Engineer: The target is a zinc-responsive transcriptional regulator from Pirellulaceae: MSVDERQAKPRFIDMLRVGEAADFLGVCKETLRNWDRSGKLVPKRNPVTGYRYYKQEDLERFFKKVVEERGDA

The starting nanobody, numbered sequentially along its chain, is: QVQLQESGGGLVQPGGSLRLSCTASESISSLLSMGWYRQISGKERELVARISNVNPDPDYSDSVKGRFTITRDNTKNTVYLQMNSLKRGDTAVYYCNAKSLDGSILRKIWGQGTQVTVSS

In silico complex, binder last:
């Protein structure tokens, strides 16, 4: 069994900042910024702090959509 | 559970080249990403290169851009890391990494590691 397979699960499940979301999807932060600007994957804003975040469920949906568009599903 | 098998490490002189291979036990087209991390002695694991199934452009750390190239071969379920212009600072244990999504659970899978030594 590979090590560390469950390491990040509790902290990153619900709300991910740009760096964490980039790591989740396996892309660089600049890719996420480009997708935000183009509307391909847009972060939410924390209503209290104003900073950007991604919900893990939105990242999951995005992944599934990309796979379906390629016909790999 | 996805299993990863690395190979291709070794000893090389500065300026030399090596190619690492990582073969997955399942189709790599269904994973979120595959990539390479390295652990320099006394330091934490750091990203070297990765390919995500949601973006065709690979992600490289700044320290390896222009020198390393990651590619994948879906028919062999294998990801390669071509390492050119190797430097002493590239000496590390290189780990293959895969990420998969099972429902809402993100799983991170690591290989056993392969040593790369760049000796002066």

Analyst: Every structure and outcome here is a model's prediction rather than a measurement.

Engineer: The first variant has binder mutations S52->E in CDR2 and L106->F in CDR3. The starting design has no reliable pose, so the old contacts are unknown. Should the pair go into affinity maturation?

Analyst: No; it is predicted to undermine binding. The pose remains uncertain, so contacts can't explain why, and the start stays the running best.

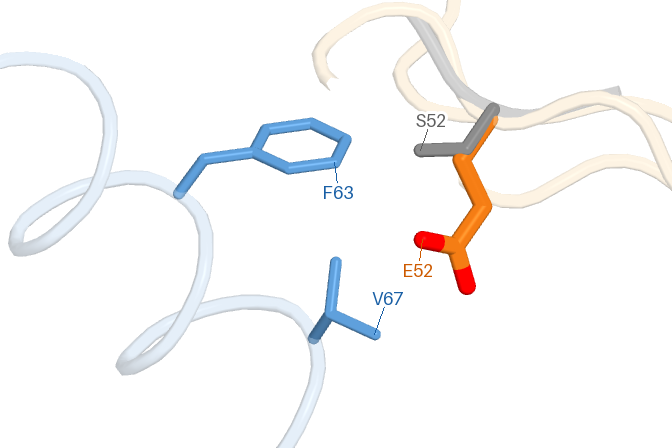
S52->E near target F63 and V67, with the old binder overlaid on the new pose, the old side chain gray, the new one orange and target residues blue. Dashes in these pictures mark polar contacts in a single prediction; the text goes by what most predictions agree on, which may be fewer bonds.

Engineer: How would you characterise the impact on the bound state of L31->E in CDR1, V54->T in CDR2 and L106->F, all without known partners?

Analyst: The modelled bound state is destabilised, again with no dependable pose. Both variants so far contain L106->F, but neither isolates it.

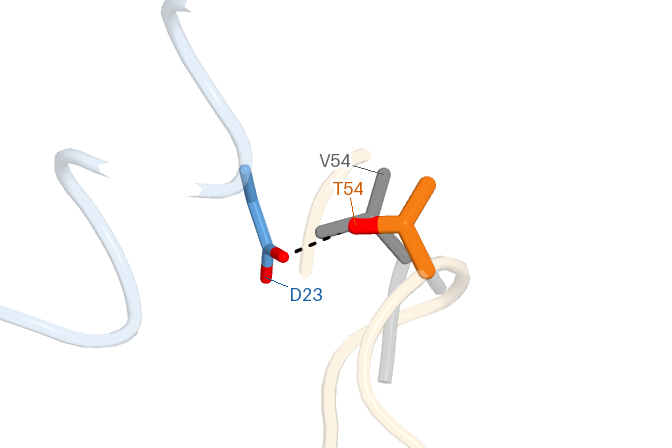
V54->T near target D23, with the old binder overlaid on the new pose.

Engineer: Assess whether S52->N, with L106->V and I109->L in CDR3, damages binding.

Analyst: It does; predicted binding suffers. Neither the old nor the new residues can be placed reliably, so the cause is unclear.

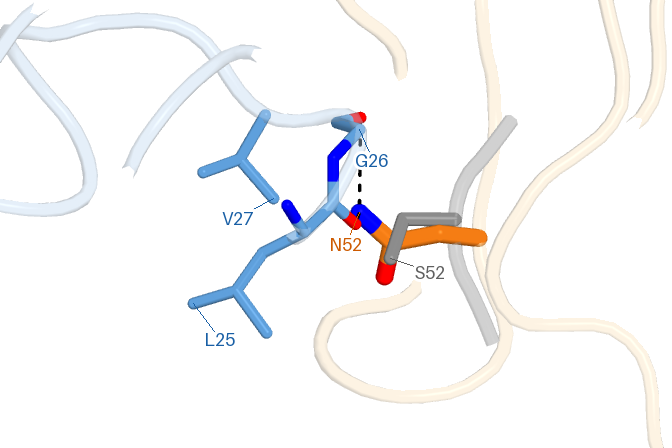
S52->N beside target L25, G26 and V27.

Engineer: Does L31->Q alone leave binding intact?

Analyst: Yes, computed binding is essentially untouched. The pose is unresolved, and a polar side chain here offers no evident gain, so leucine stays.

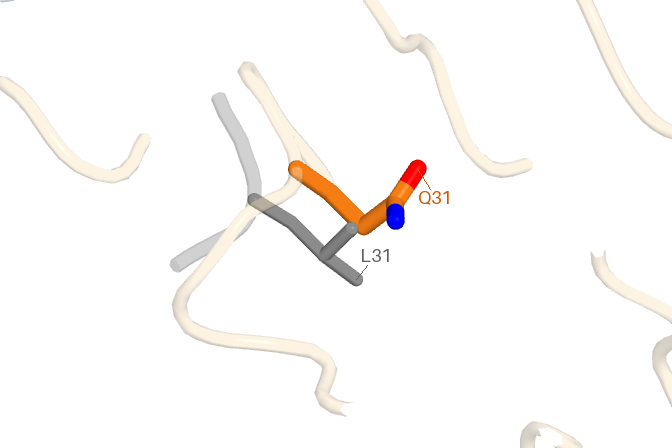
L31->Q, with no target residue near enough to draw.

Engineer: Should N53->D, which adds a negative charge to CDR2, go into affinity maturation?

Analyst: No; it is expected to weaken binding. The two side chains have similar shapes, so charge may be responsible, though there is no trustworthy pose to check.

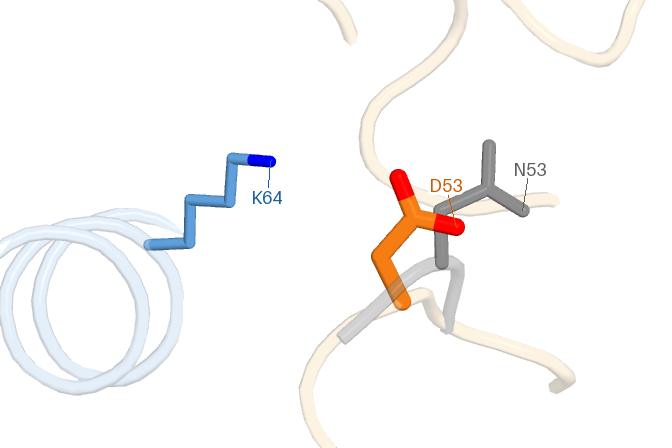
N53->D near target K64, with the old binder overlaid on the new pose.

Engineer: How do L32->V, V54->F and K99->N, one in each CDR, affect the bound state?

Analyst: It is about unaltered in the prediction, and its geometry is still uncertain. Opposing effects could be cancelling. None of the three is kept.

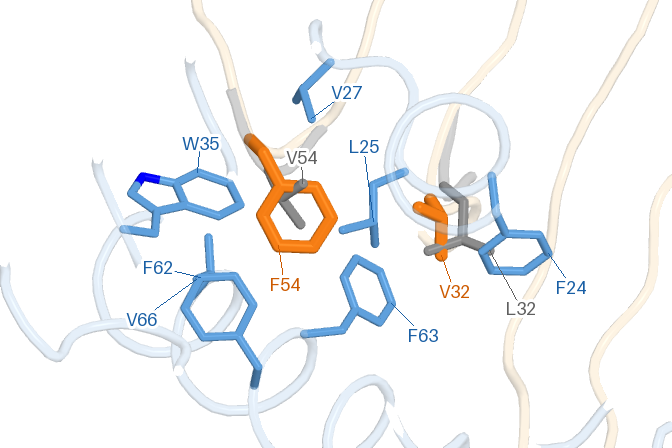
V54->F and L32->V among target F24, L25, W35, F62 and F63.

Engineer: Assess whether S52->A, with K108->H in CDR3, damages binding.

Analyst: It doesn't; predicted binding is stable, with no reliable contacts before or after. The start remains the running best.

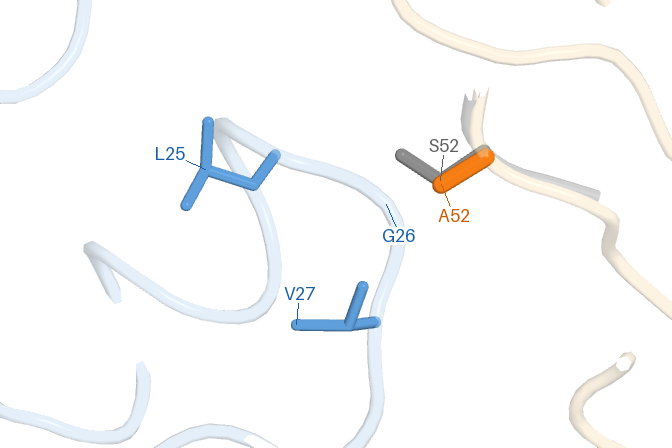
S52->A beside target L25, G26 and V27.

Engineer: Binder L106 has no established partner. Does L106->Y leave binding intact?

Analyst: Yes, and it improves predicted binding, giving a new running best. A credible pose emerges, with binder Y106 against target F24. Tyrosine may supply an aromatic contact while its hydroxyl tolerates solvent. Phenylalanine appears only alongside other mutations, so whether the hydroxyl matters is unsettled.

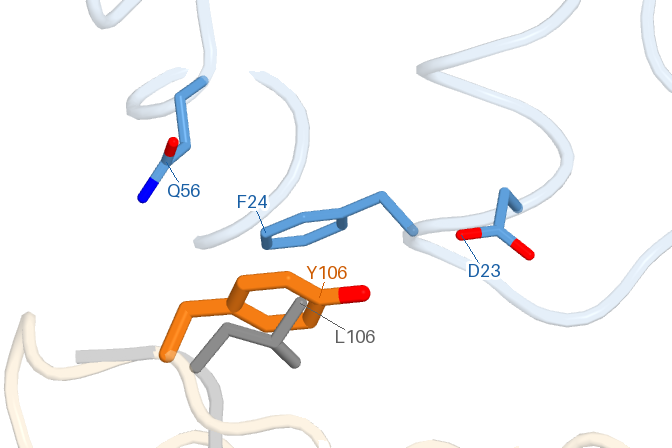
L106->Y with target D23, F24 and Q56.

Engineer: Binder N55 in CDR2 rests against target V27 and W35. Should N55->D go into affinity maturation?

Analyst: Yes; it is predicted to boost binding and joins the running best. D55 keeps both contacts and adds a hydrogen bond to target T31, probably because a carboxylate is a strong acceptor for that hydroxyl. Elsewhere, the backbone of binder G103 gains a hydrogen bond to target K64.

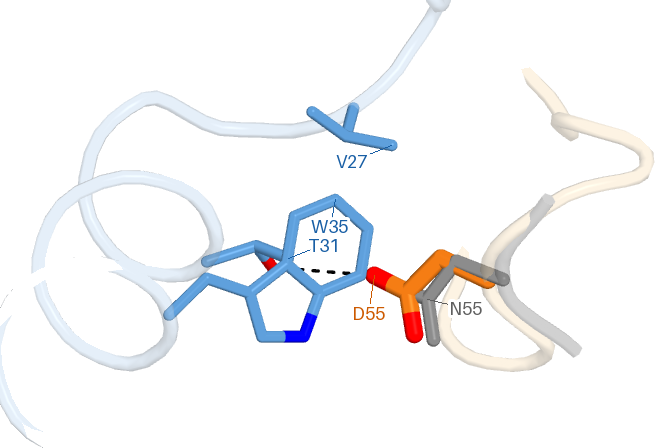
N55->D with target V27, T31 and W35.

Engineer: Binder S52 hydrogen-bonds to the target's L25 backbone and touches its G26. In CDR3, L101 lies against target E60 and F63, and G103 has that bond to K64. What do S52->A, L101->I and G103->R do to the bound state?

Analyst: The modelled bound state is stabilised, and all three carry forward. A52 loses the hydrogen bond but still touches target G26, I101 adds target F24, and the R103 backbone bonds to target E60 instead of K64. Binder S104 gains hydrogen bonds to target Q56 and E60. CDR3 may be better seated, though no single mutation can take the credit.

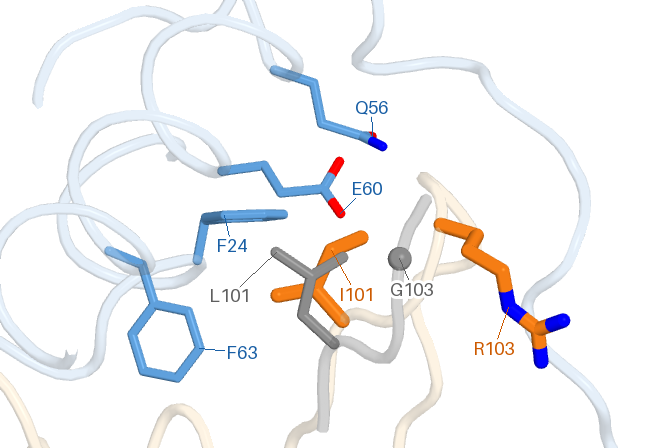
L101->I and G103->R with target F24, Q56, E60 and F63, the old binder overlaid on the new pose.

Engineer: Binder R50 in CDR2 forms a salt bridge with the target's D23, touches its G26 and bonds to its V27 backbone. I101 contacts target F24, E60 and F63, while binder K108 has no steady partner. Assess whether R50->T, I101->V and K108->Q damage binding.

Analyst: They do; predicted binding suffers badly, and they are dropped. No reliable pose remains. Losing arginine's charge and reach is a plausible cause, but the smaller valine or the lost lysine charge could contribute.

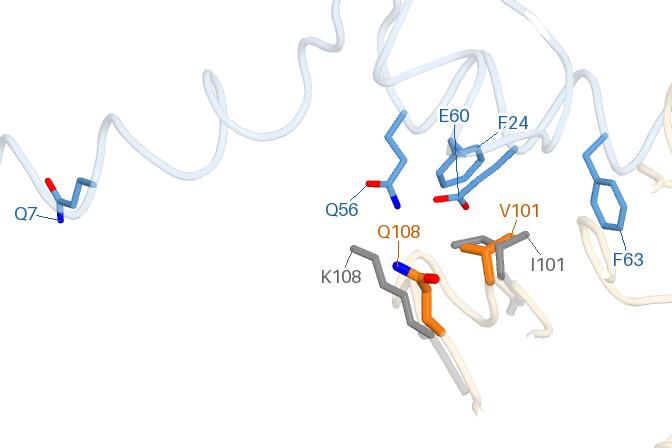
I101->V and K108->Q with target F24, Q56, E60 and F63.

Engineer: Binder S30 in CDR1 only grazes target F63. Does S30->R leave binding intact?

Analyst: Yes, modelled binding is essentially unchanged. Arginine also just brushes F63, apparently finding no partner for its charge. Serine stays.

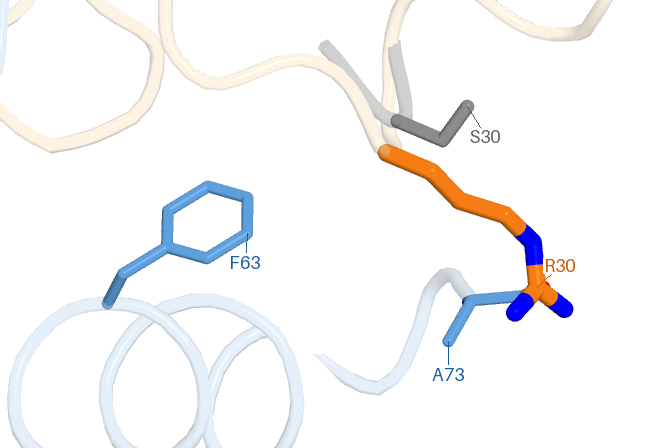
S30->R near target F63 and A73.

Engineer: Binder S33 in CDR1 lightly touches target L25 and G26. K99 in CDR3 makes a salt bridge with target D23 and bonds to its backbone. Should S33->A and K99->Q go into affinity maturation?

Analyst: Yes; the pair is expected to boost binding and enters the running best. A33 keeps the same faint contacts. Q99 hydrogen-bonds to the backbones of target D23 and F24, while binder K108 takes over the salt bridge. That division of labour may outweigh the loss of three backbone-involving hydrogen bonds, from binder R50 to target V27 and from binder R103 and S104 to target E60. Neither mutation is isolated.

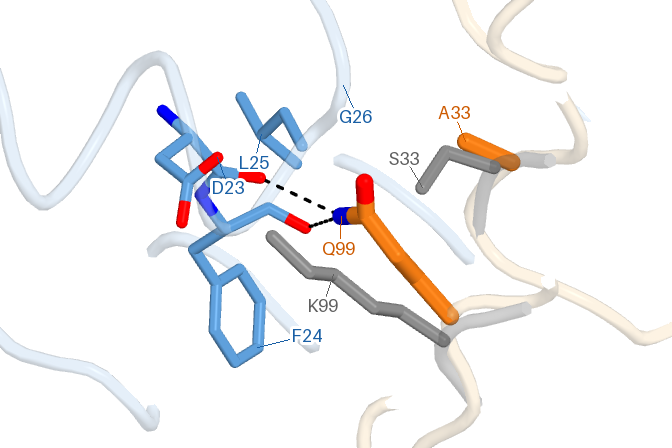
K99->Q and S33->A with target D23, F24, L25 and G26.

Engineer: Binder L32 sits against target F24 and F63. N53 touches target F63 and hydrogen-bonds to target R70 through both backbone and side chain, and S104 bonds to target Q56 and E60. How would you characterise the bound state after L32->V, N53->V and S104->N?

Analyst: It is strongly destabilised in the prediction, so the running best stands. V32 trades target F24 for L25, V53 loses the side-chain bond to R70, and N104 scarcely reaches Q56 and E60. The lost hydrogen bonds probably matter, but the effects can't be separated.

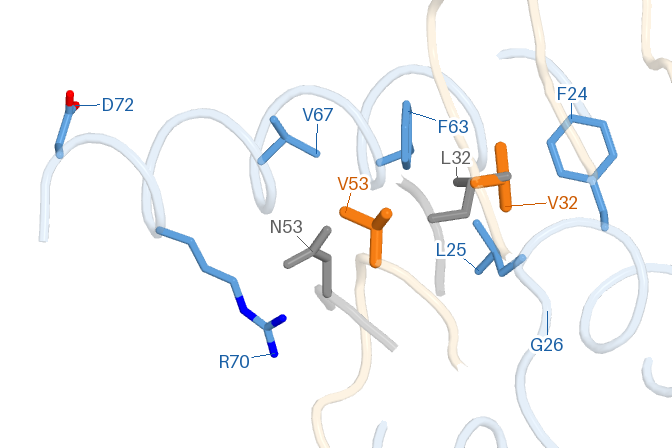
N53->V and L32->V with target F24, L25, F63 and R70.

Engineer: Binder V54 nestles among target L25, W35, F62, F63 and V66, and I101 meets target F24, E60 and F63. Assess whether V54->L and I101->Y damage binding.

Analyst: They do; computed binding falls sharply, and neither is kept. The pose becomes unreliable. Both side chains grow at closely packed sites, so crowding at either could be responsible.

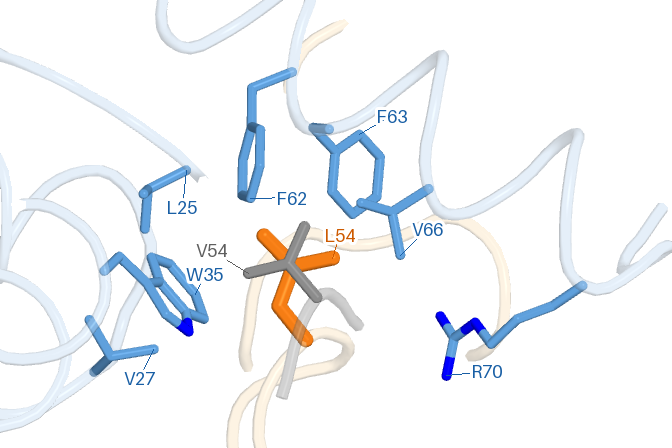
V54->L among target L25, W35, F62, F63 and V66.

Engineer: In CDR1, S29 has no steady partner and S30 grazes target F63, while binder Y106 lies against target F24. Do S29->R, S30->D and Y106->T leave binding intact?

Analyst: No, they severely impair predicted binding and are discarded. R29 skims target F63 and V67, D30 skims F63, and T106 still meets F24. Binder R50 loses its salt bridge to target D23, and binder D55 its bond to target T31. The missing ring or the new CDR1 charges may shift the whole binder.

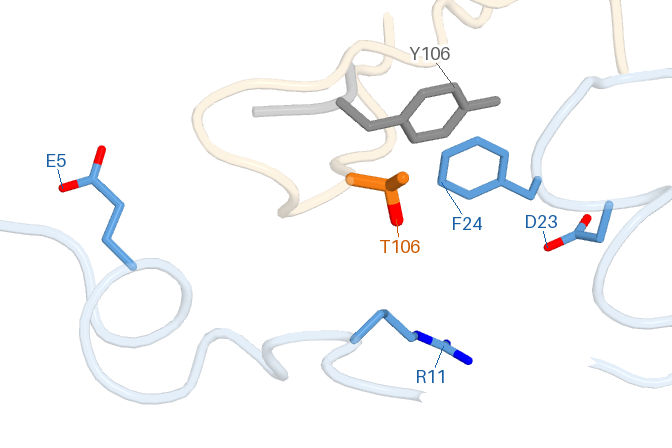
Y106->T with target E5, R11, D23 and F24.

Engineer: Binder D59 in CDR2 rests on target C28. Should D59->N go into affinity maturation?

Analyst: It's optional; predicted binding seems unaffected. N59 touches C28 more lightly, which suggests that neither the charge nor a close fit is essential here. The running best keeps aspartate.

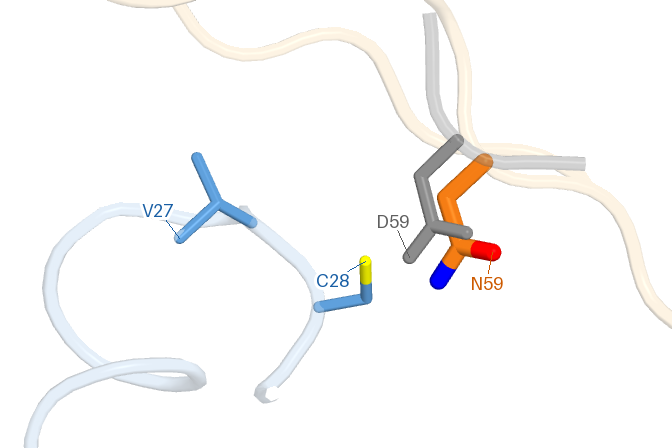
D59->N beside target V27 and C28.

Engineer: In CDR3, I101 contacts target F24, E60 and F63, while its neighbours D102 and R103 now lack steady partners. How do I101->L, D102->Y and R103->G affect the bound state?

Analyst: The modelled bound state is about as stable as before, and the variant isn't adopted. L101 retains target F24 and E60 but loses F63, Y102 finds no lasting contact, and G103 brushes E60. This stretch seems tolerant, even of two reversions to starting residues.

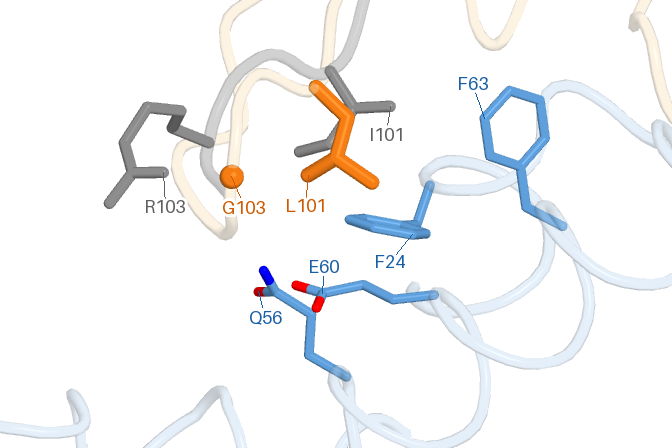
I101->L and R103->G with target F24, Q56, E60 and F63.

Engineer: Binder S29 has no steady contact, A52 sits against target G26, and N53 engages target F63 and R70. Assess whether S29->F, A52->F and N53->H damage binding.

Analyst: They do; predicted binding suffers greatly, and the running best is unchanged. No dependable pose survives. Phenylalanine may not fit against the target backbone at G26, and histidine may disrupt the bonds to R70, but both are inferences.

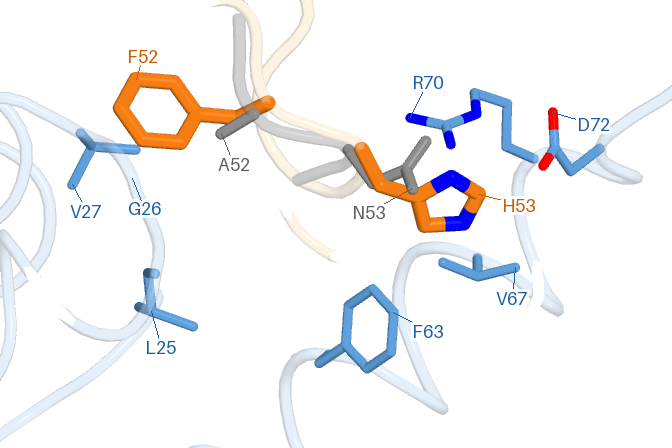
A52->F and N53->H with target L25, G26, F63 and R70, the variant overlaid on the earlier design's pose.

Engineer: Which design is best overall?

Analyst: The one carrying S33->A, S52->A, N55->D, K99->Q, L101->I, G103->R and L106->Y. Its predicted binding is far better than the start's, with moderate confidence in the interface. Its sequence is: QVQLQESGGGLVQPGGSLRLSCTASESISSLLAMGWYRQISGKERELVARIANVDPDPDYSDSVKGRFTITRDNTKNTVYLQMNSLKRGDTAVYYCNAQSIDRSIYRKIWGQGTQVTVSS

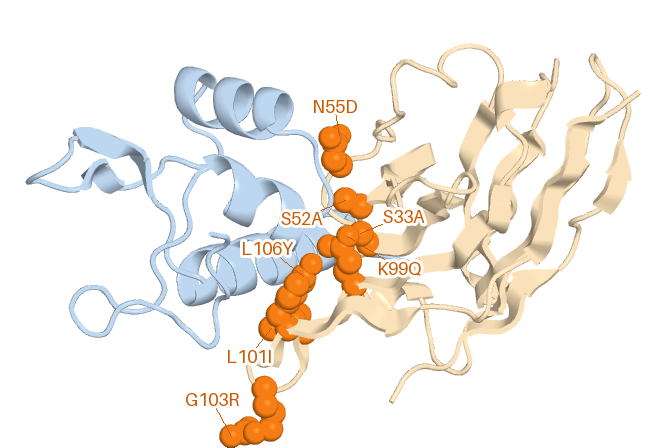
The final complex, with the target pale blue, the binder pale orange and side chains that differ from the start as orange spheres.

Engineer: What does this target want from a binder?

Analyst: The predictions favor well-fitted cover for its hydrophobic surface. Binder V54 sits among target L25, W35, F62, F63 and V66, and binder L32 and I101 cover target F24 and F63, with leucine apparently tolerable at 101. Binder Y106 adds a ring against target F24, and a small A52 fits against target G26.

Around that patch they favor polar partners: binder D55 for target T31, N53 for target R70, S104 for target Q56 and E60, and Q99 for the target backbone at D23 and F24. Binder R50 and K108 supply positive charge for target D23. Only Y106 and D55 are supported by gains from single mutations. Binder framework R72 lies near target R70, a possible repulsion that no variant tests.

The predictions disfavor variants that add bulk at binder 52, or at 54 and 101 together, shorten R50 or Y106, or replace N53 or S104, although most of those warnings come from combined mutations. Changes at binder 30, 59, 102 and 103 can be tolerated but show no clear benefit of their own.